A nanobody against a DUF104 domain-containing protein

The target was a DUF104 domain-containing protein from Chloroflexota, or possibly one domain of it. Its site lay mainly on strands, which presented Lys4, Ser6, Val8, Glu17, Ile18, Glu42, Val44, Asp45, Phe53, Tyr55 and His57. Loops added Pro15, Gly16, Leu46, Met47, Pro48 and Arg50.

Target sequence: MIYKVSYVVVGKKHPGEIINMDTPPRVGDRVQLGDEMFEITEVVDLMPPRGEFAYLHATCRPVKQTSSTTETEDH

Starting nanobody: QVKLQESGGGLVQPGESLTLSCAVSVRTSDLLMSGWYRQAPGKQREMVASILIGGLTDYLDSVKGRFTVSRDNTKNTVKLQMNSLKPEDTAIYYCNAAQKVSSGADHYWGQGTQVTVSS

A model of the two together, with the target as the first chain:
């Protein structure tokens, strides 16, 4: 089964991307779009599977972190 | 419910152009996806062109470079410009939309408009 996935970014300006995949995206997965990493927050079926492919929408947001505090620092 | 009404089909000669239009009864800016599918006699319905809520577009390989999908969010219409038409493009063309609901999407289809390219 081929999954055609439209990734749409929220939380910052980014054009998104359409990628063909052989496994479905899942909420919580990470995806790299361009040079940035994003976390998938929602997956919606745009067209039910019909034979050889499915069309999905994946909302995603930047992986925020890095962030400053993350590091682990110490403790 | 979302209502979709296509227009613009007709009979043309190879190499000519047509513009299909789809009037949408809700804000097109709120649709997860809208676009065009086609079905020729004896074949399965196939996606021809789509435009997604973020603005990206996607095309069937055999129409890339000849067809262009666009969306006018002020008029709530979706259009398909079809250039360099070939007999193989003969089909009923359907407007399609996916509207986000709670945790999924509802899918809507128009009644179709016939495009015939004479051979």
């Amino acid at each position: 089964m081929i999954y055609k996935v439209s990734y749409v970014v929220v939380g910052k300006k980014h054009p998104g991307e359409i990628i063909n995949m052989d496994t479905p995206p899942r909420v919580g997965d990470r995806v790299q779009l361009g040079d940035e990493m994003f976390e998938i927050t929602e997956v919606v079926d745009l067209m039910p599977p019909r034979g050889e492919f499915a069309y999905l929408h994946a909302t995603c947001r930047p992986v925020k972190q890095t962030s400053s505090t993350t590091e682990t620092e110490d403790h | 419910q979302v209502k979709l009404q296509e227009s613009g089909g007709g009979l043309v000669q190879p190499g000519e152009s047509l513009t299909l239009s789809c009037a949408v009864s809700v804000r097109t800016s709120d649709l997860l996806m809208s676009g065009w599918y086609r079905q020729a006699p004896g074949k399965q319905r196939e996606m021809v062109a789509s435009i997604l809520i973020g603005g990206l577009t996607d095309y069937l390989d055999s129409v890339k470079g000849r067809f262009t999908v666009s969306r006018d969010n002020t008029k709530n219409t979706v259009k398909l410009q079809m250039n360099s038409l070939k007999p193989e493009d003969t089909a009923i063309y359907y407007c399609n939309a996916a509207q986000k609901v709670s945790s999924g999407a509802d899918h809507y289809w128009g009644q179709g408009t016939q495009v015939t390219v004479s051979s």

All structures and binding outcomes were computed, and none was measured. Residues are numbered sequentially along each chain, not by an antibody scheme. Each step altered the running best, initially the starting nanobody, which could not be placed on the target with confidence.

1. Next to the running best, the Leu32 to Gly variant was predicted to bind worse. The substitution stripped a hydrophobic side chain from CDR1 and freed the backbone. Neither design had a reliable pose, so no particular lost contact could be blamed.

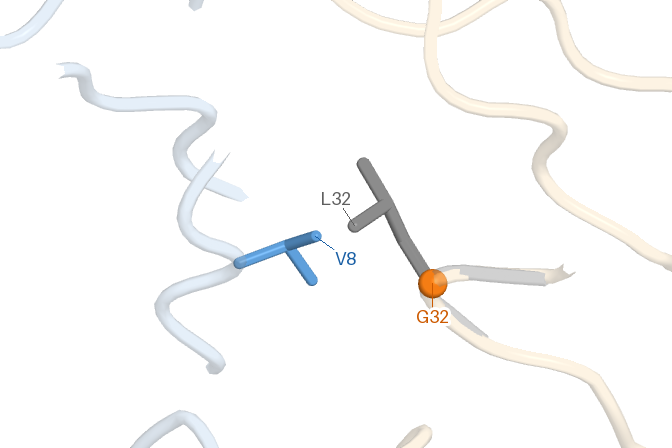
Leu32 to Gly near target Val8, with the old binder laid onto the new pose, the old side chain gray, the new residue orange and target residues blue. Throughout, dashed lines are the polar contacts of just the one model drawn; a bond that most other predictions lack is treated as absent in the text.

2. When His107 to Leu was introduced in CDR3, the predicted verdict was essentially no change. A polar ring gave way to an aliphatic group, but the binding mode remained unresolved, and His107 stayed.

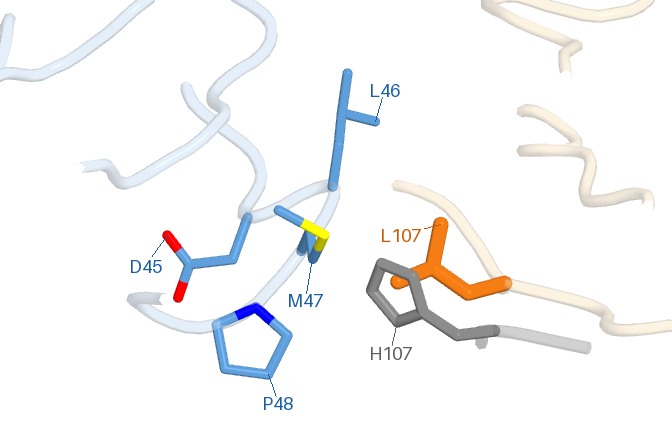
His107 to Leu, with target Asp45, Leu46, Met47 and Pro48.

3. The variant combining Leu56 to Gly in CDR2 with Val101 to Ala in CDR3 was expected to bind about as well as the running best. Both substitutions removed hydrophobic bulk, with no dependable contacts before or after. Neither was kept.

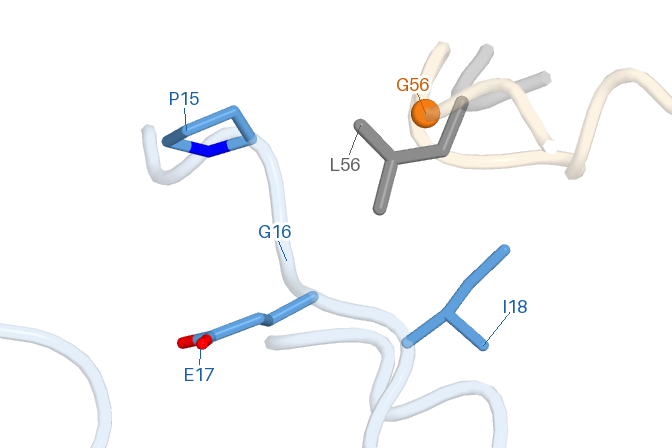
Leu56 to Gly, with target Pro15, Gly16, Glu17 and Ile18.

4. When Ser50 to Asp was modeled in CDR2, the complex was largely unaffected. Trading a hydroxyl for a negative charge did not settle the pose, and the serine remained.

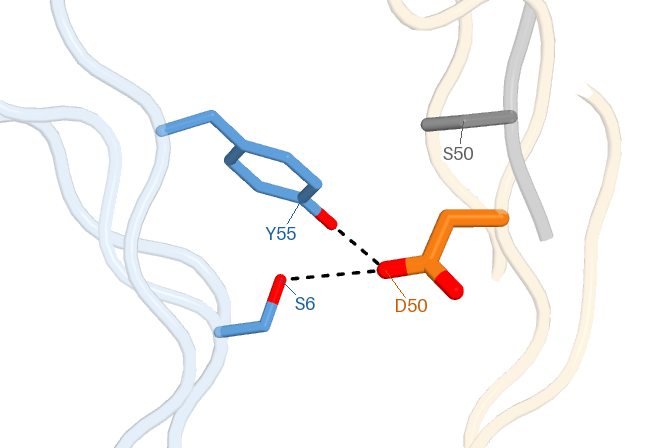
Ser50 to Asp, with target Ser6 and Tyr55.

5. With Met33 to Val in CDR1, predicted affinity roughly held. The shorter, branched side chain left the placement as uncertain as before and was not adopted.

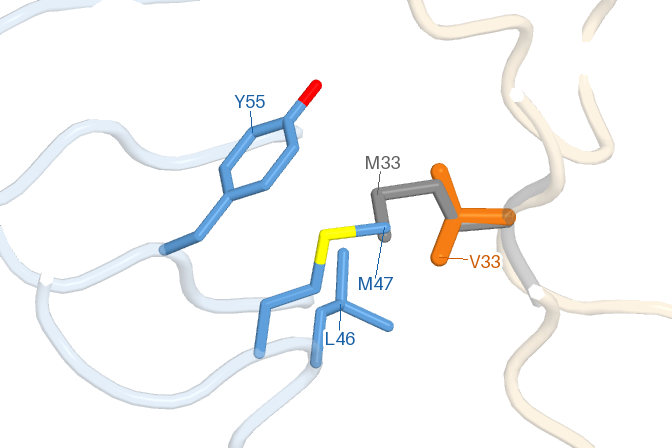
Met33 to Val, with target Leu46, Met47 and Tyr55.

6. Compared with the running best, the Gly104 to Asp variant was predicted to bind about equally well. The new CDR3 carboxylate only grazed target Val44, a nonpolar residue with little to offer a charge. Gly104 was retained.

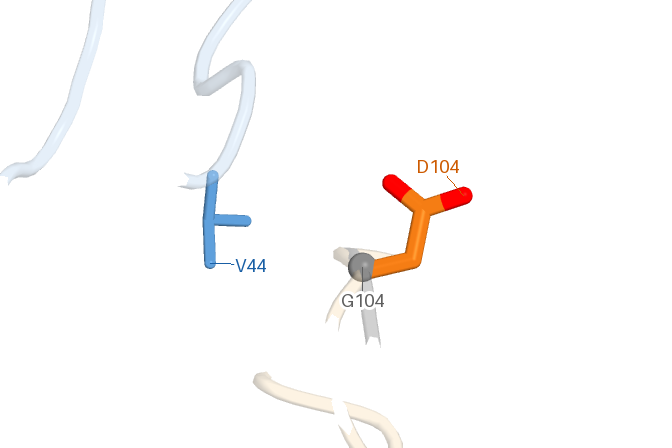
Gly104 to Asp, with target Val44.

7. For Leu56 to Gly alone, the computed verdict was little change. As in step 3, no convincing pose emerged to show what this CDR2 side chain did, and the leucine stayed.

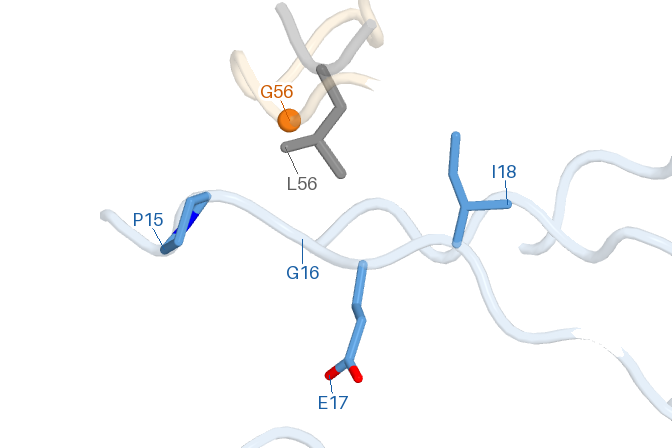
Leu56 to Gly, with target Pro15, Gly16, Glu17 and Ile18.

8. Set against the running best, the Ala105 to Phe variant was predicted to bind more weakly and was discarded. It put a bulky ring into CDR3, but without a trustworthy pose the loss could not be explained.

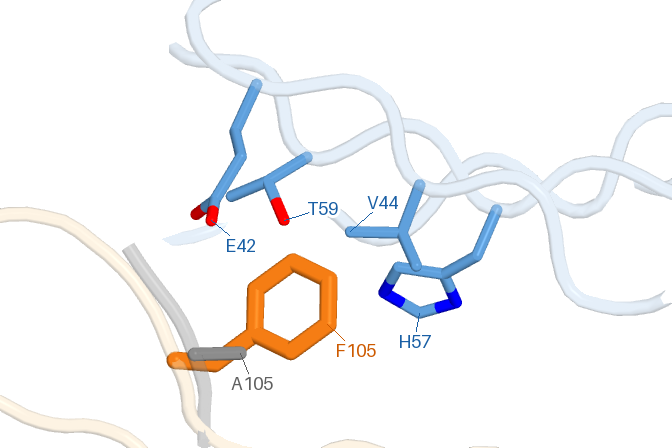
Ala105 to Phe, with the old binder laid onto the new pose, near target Glu42, Val44, His57 and Thr59.

9. When Leu56 to Asp and Ala98 to Val were modeled together, the complex was about as stable as before. Asp56 in CDR2 lay against target Ile18, and Val98 in CDR3 against target Leu46. The latter was a natural hydrophobic match, but the pair brought no net gain and was dropped.

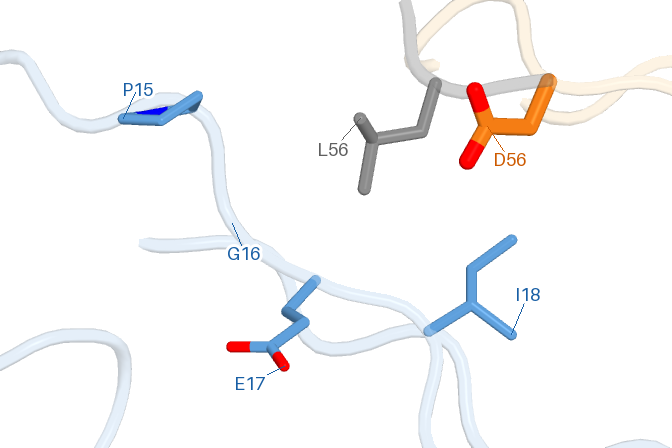
Leu56 to Asp, with target Pro15, Gly16, Glu17 and Ile18.

10. With Leu56 to Phe in the binder, expected affinity stayed about level. An aromatic ring in this part of CDR2 did not define the pose, so the starting design remained the running best.

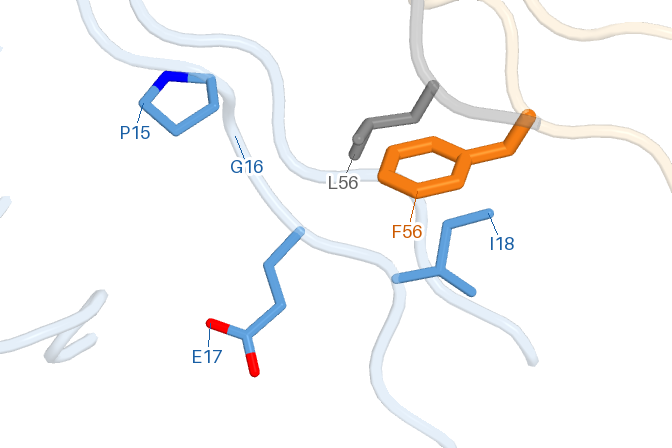
Leu56 to Phe, with target Pro15, Gly16, Glu17 and Ile18.

11. Next to the running best, the Gly54 to Ser variant was predicted to bind better. The nanobody now took a definite pose, yet Ser54 in CDR2 merely brushed target Pro15, too slight a contact to explain the gain. Serine allows fewer backbone conformations than glycine and may have steadied the loop. This variant became the running best.

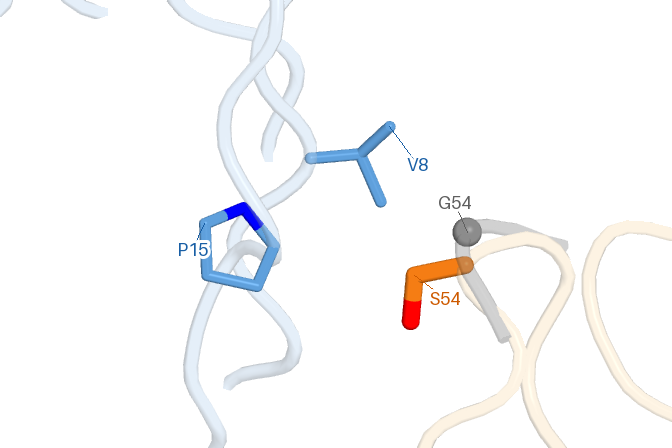
Gly54 to Ser, with target Val8 and Pro15.

12. When Asp58 to Glu and Gly104 to Leu were introduced together, the predicted verdict was impairment. In CDR2, Asp58 had formed a salt bridge with target Lys4 and a hydrogen bond to target Tyr55. The longer glutamate kept the bridge and reached target Ile18 but lost the hydrogen bond. In CDR3, Leu104 rested on target Asp45, where glycine had skimmed Val44.

Other contacts shifted too. Binder Leu56 met target Gly16, Lys100 met target Val44, and Ser103 made a main-chain hydrogen bond with target Asp45. Meanwhile, binder Met33, Tyr37 and His107 lost their contacts with target Leu46, Met47 and the Asp45 backbone, respectively. The rearrangement probably cost more than it returned, though neither substitution could be singled out. Both were rejected.

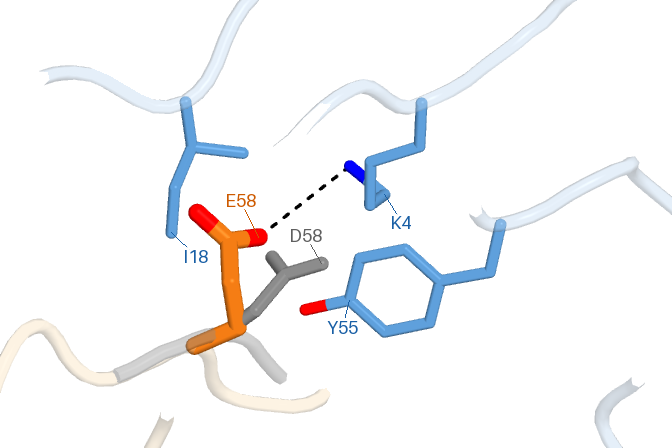
Asp58 to Glu, with target Lys4, Ile18 and Tyr55.

13. The Leu52 to Gly variant was expected to bind more weakly than the running best. This CDR2 leucine had packed against target Ser6, Ile18 and Tyr55, and without it the pose became uncertain. Its bulk apparently helped seat the loop on the strands, and it was retained.

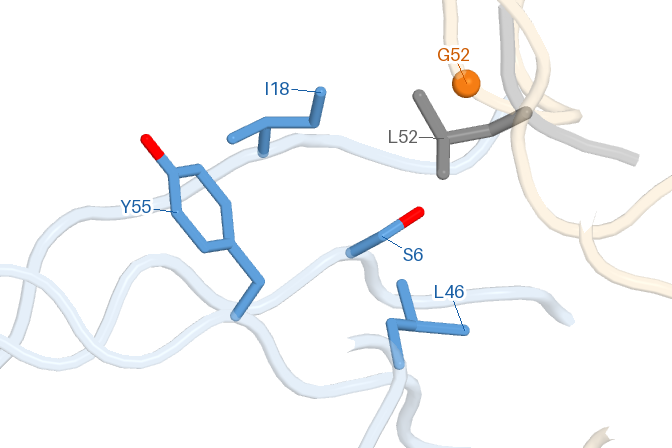
Leu52 to Gly, with target Ser6, Ile18, Leu46 and Tyr55.

14. When Leu56 to Gly was modeled on the Ser54 background, the complex was destabilized. The leucine had covered target Glu17 and Ile18, whereas glycine made no lasting contact. The same substitution had been neutral earlier, suggesting that this packing mattered only once the binder was seated. Leu56 stayed.

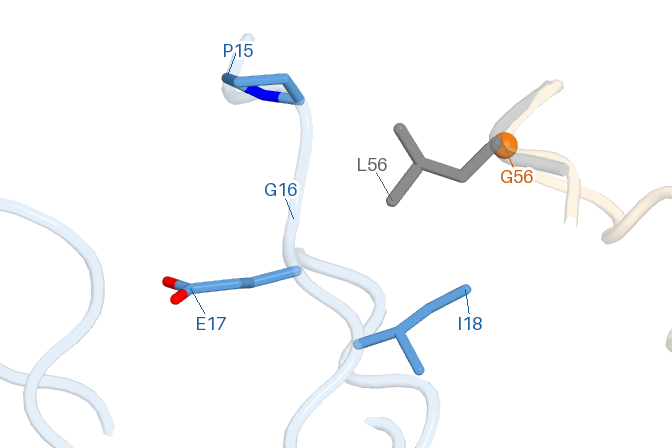
Leu56 to Gly, with target Pro15, Gly16, Glu17 and Ile18.

15. With Leu32 to Pro and Asp58 to Leu in the binder, predicted affinity fell sharply. Leu32 had nestled against target Val44, Leu46 and His57, while Asp58 had engaged target Lys4 and Tyr55. Proline can distort a loop, and leucine can supply neither a salt bridge nor a side-chain hydrogen bond. Either might have caused the loss of a reliable pose, and both were discarded.

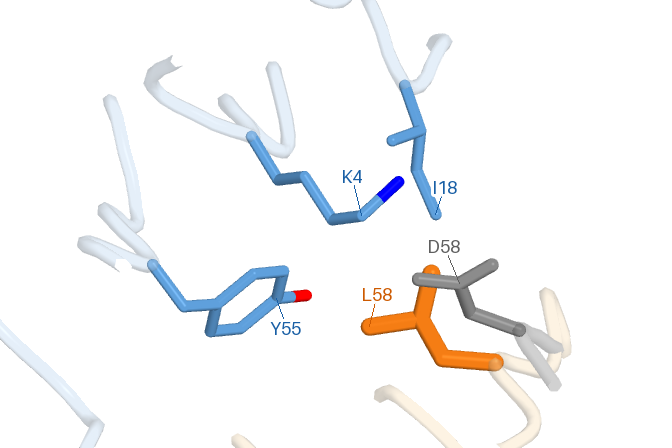
Asp58 to Leu, with target Lys4, Ile18 and Tyr55.

16. Relative to the running best, the Leu32 to Gln variant was predicted to bind far worse. A polar amide replaced the leucine that had lain on target Val44, Leu46 and His57, and the pose was no longer dependable. Together with the glycine and proline variants, this suggested that the patch needed a substantial nonpolar side chain. Leu32 was kept.

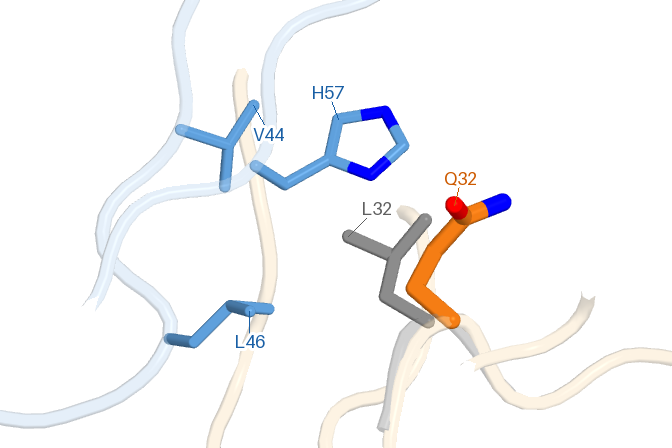
Leu32 to Gln, with the variant laid onto the earlier design's pose, near target Val44, Leu46 and His57.

17. When Leu52 to Phe was introduced, the computed verdict was improvement. The ring preserved leucine's contacts with target Ser6, Ile18 and Tyr55 and extended to target Leu46. The binder's framework Met47 also came to rest on target Tyr55, although His107 lost its hydrogen bond to the target Asp45 backbone. The trend from glycine through leucine to phenylalanine implied that filling this largely hydrophobic space helped. Phe52 was carried forward.

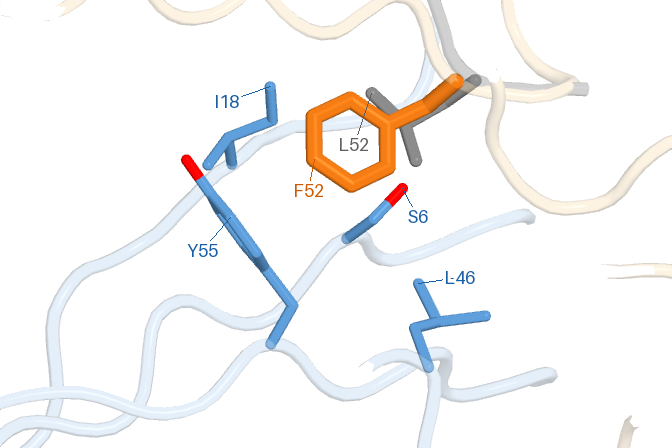
Leu52 to Phe, with target Ser6, Ile18, Leu46 and Tyr55.

18. The variant with Met33 to Ile and His107 to Leu was predicted to bind tighter than the running best. In CDR1, isoleucine covered target Leu46 and Tyr55 as methionine had. In CDR3, histidine had touched target Leu46 and Met47 and hydrogen-bonded to the Leu46 backbone, whereas leucine retained only the Met47 contact. Binder Ser50 gained a hydrogen bond to target Tyr55.

A better nonpolar fit may have contributed, but the credit could not be divided. His107 to Leu and the related Met33 to Val had each been neutral alone, though only in the unsettled starting design. Both new residues entered the running best.

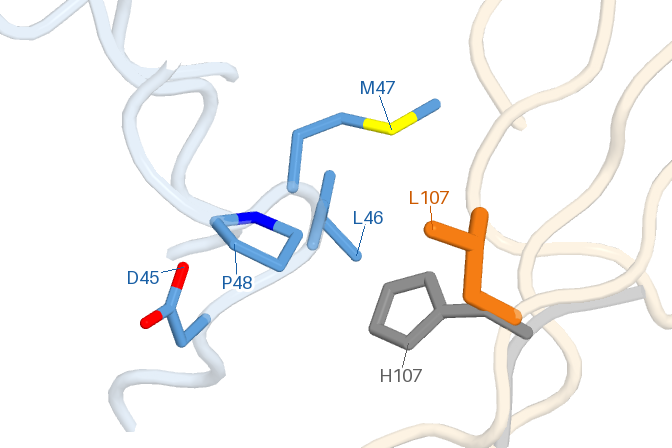
His107 to Leu, with target Asp45, Leu46, Met47 and Pro48.

19. When Gly104 to Arg was modeled, the complex was essentially unaffected. Like glycine, and like aspartate in step 6, arginine made only glancing contact with target Val44. This CDR3 position seemed too peripheral for either charge to matter, and glycine remained.

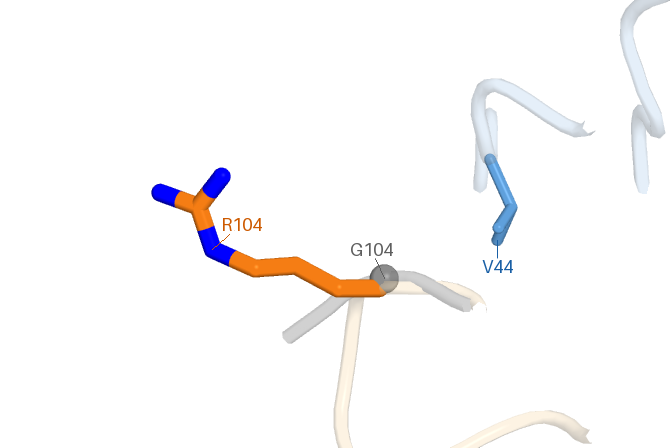
Gly104 to Arg, with target Val44.

The best design overall came from step 18 and carried Met33 to Ile, Leu52 to Phe, Gly54 to Ser and His107 to Leu. It was predicted to bind far better than the starting nanobody, although confidence in its interface was only moderate.

Final nanobody: QVKLQESGGGLVQPGESLTLSCAVSVRTSDLLISGWYRQAPGKQREMVASIFISGLTDYLDSVKGRFTVSRDNTKNTVKLQMNSLKPEDTAIYYCNAAQKVSSGADLYWGQGTQVTVSS

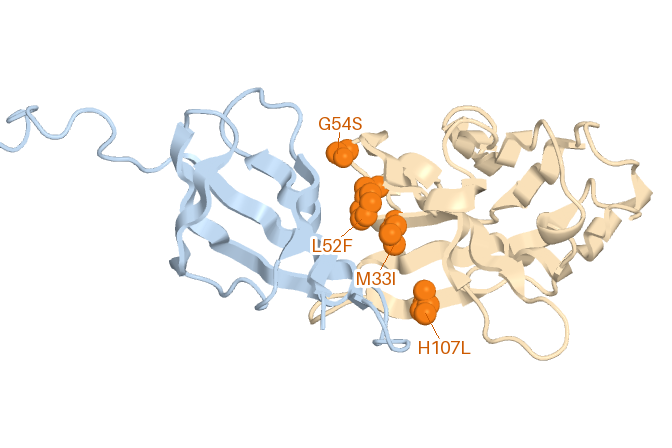
The whole final complex, with the target pale blue, the binder pale orange and side chains that differ from the start as orange spheres.

The predictions favored a hydrophobic center built around target Leu46 and Tyr55. The best evidence was for leucine at binder position 32, against target Val44, Leu46 and His57, and a large aromatic group at 52, spanning target Ser6, Ile18, Leu46 and Tyr55. Binder Leu56 supplied useful packing along target Gly16 to Ile18, and serine was preferred to glycine at 54, probably for indirect reasons. Binder Ile33 on target Leu46 and Tyr55, and Leu107 on target Met47, were favored as a pair.

Other contacts were present in the model, but their individual worth was not established. Binder Tyr37 and Asn96 flanked target Met47, and the binder's own Met47 lay on target Phe53 and Tyr55. Binder Ser50 and Asp58 hydrogen-bonded to target Tyr55, while salt bridges joined binder Asp58 to target Lys4 and binder Lys100 to target Glu42.

The predictions argued against glycine, glutamine and probably proline at binder position 32, against glycine at 52 or, in a seated binder, at 56, and, without structural explanation, against phenylalanine at 105. Both variants that replaced Asp58 fared worse, though each carried a second substitution, and a charge at 104 offered no predicted benefit.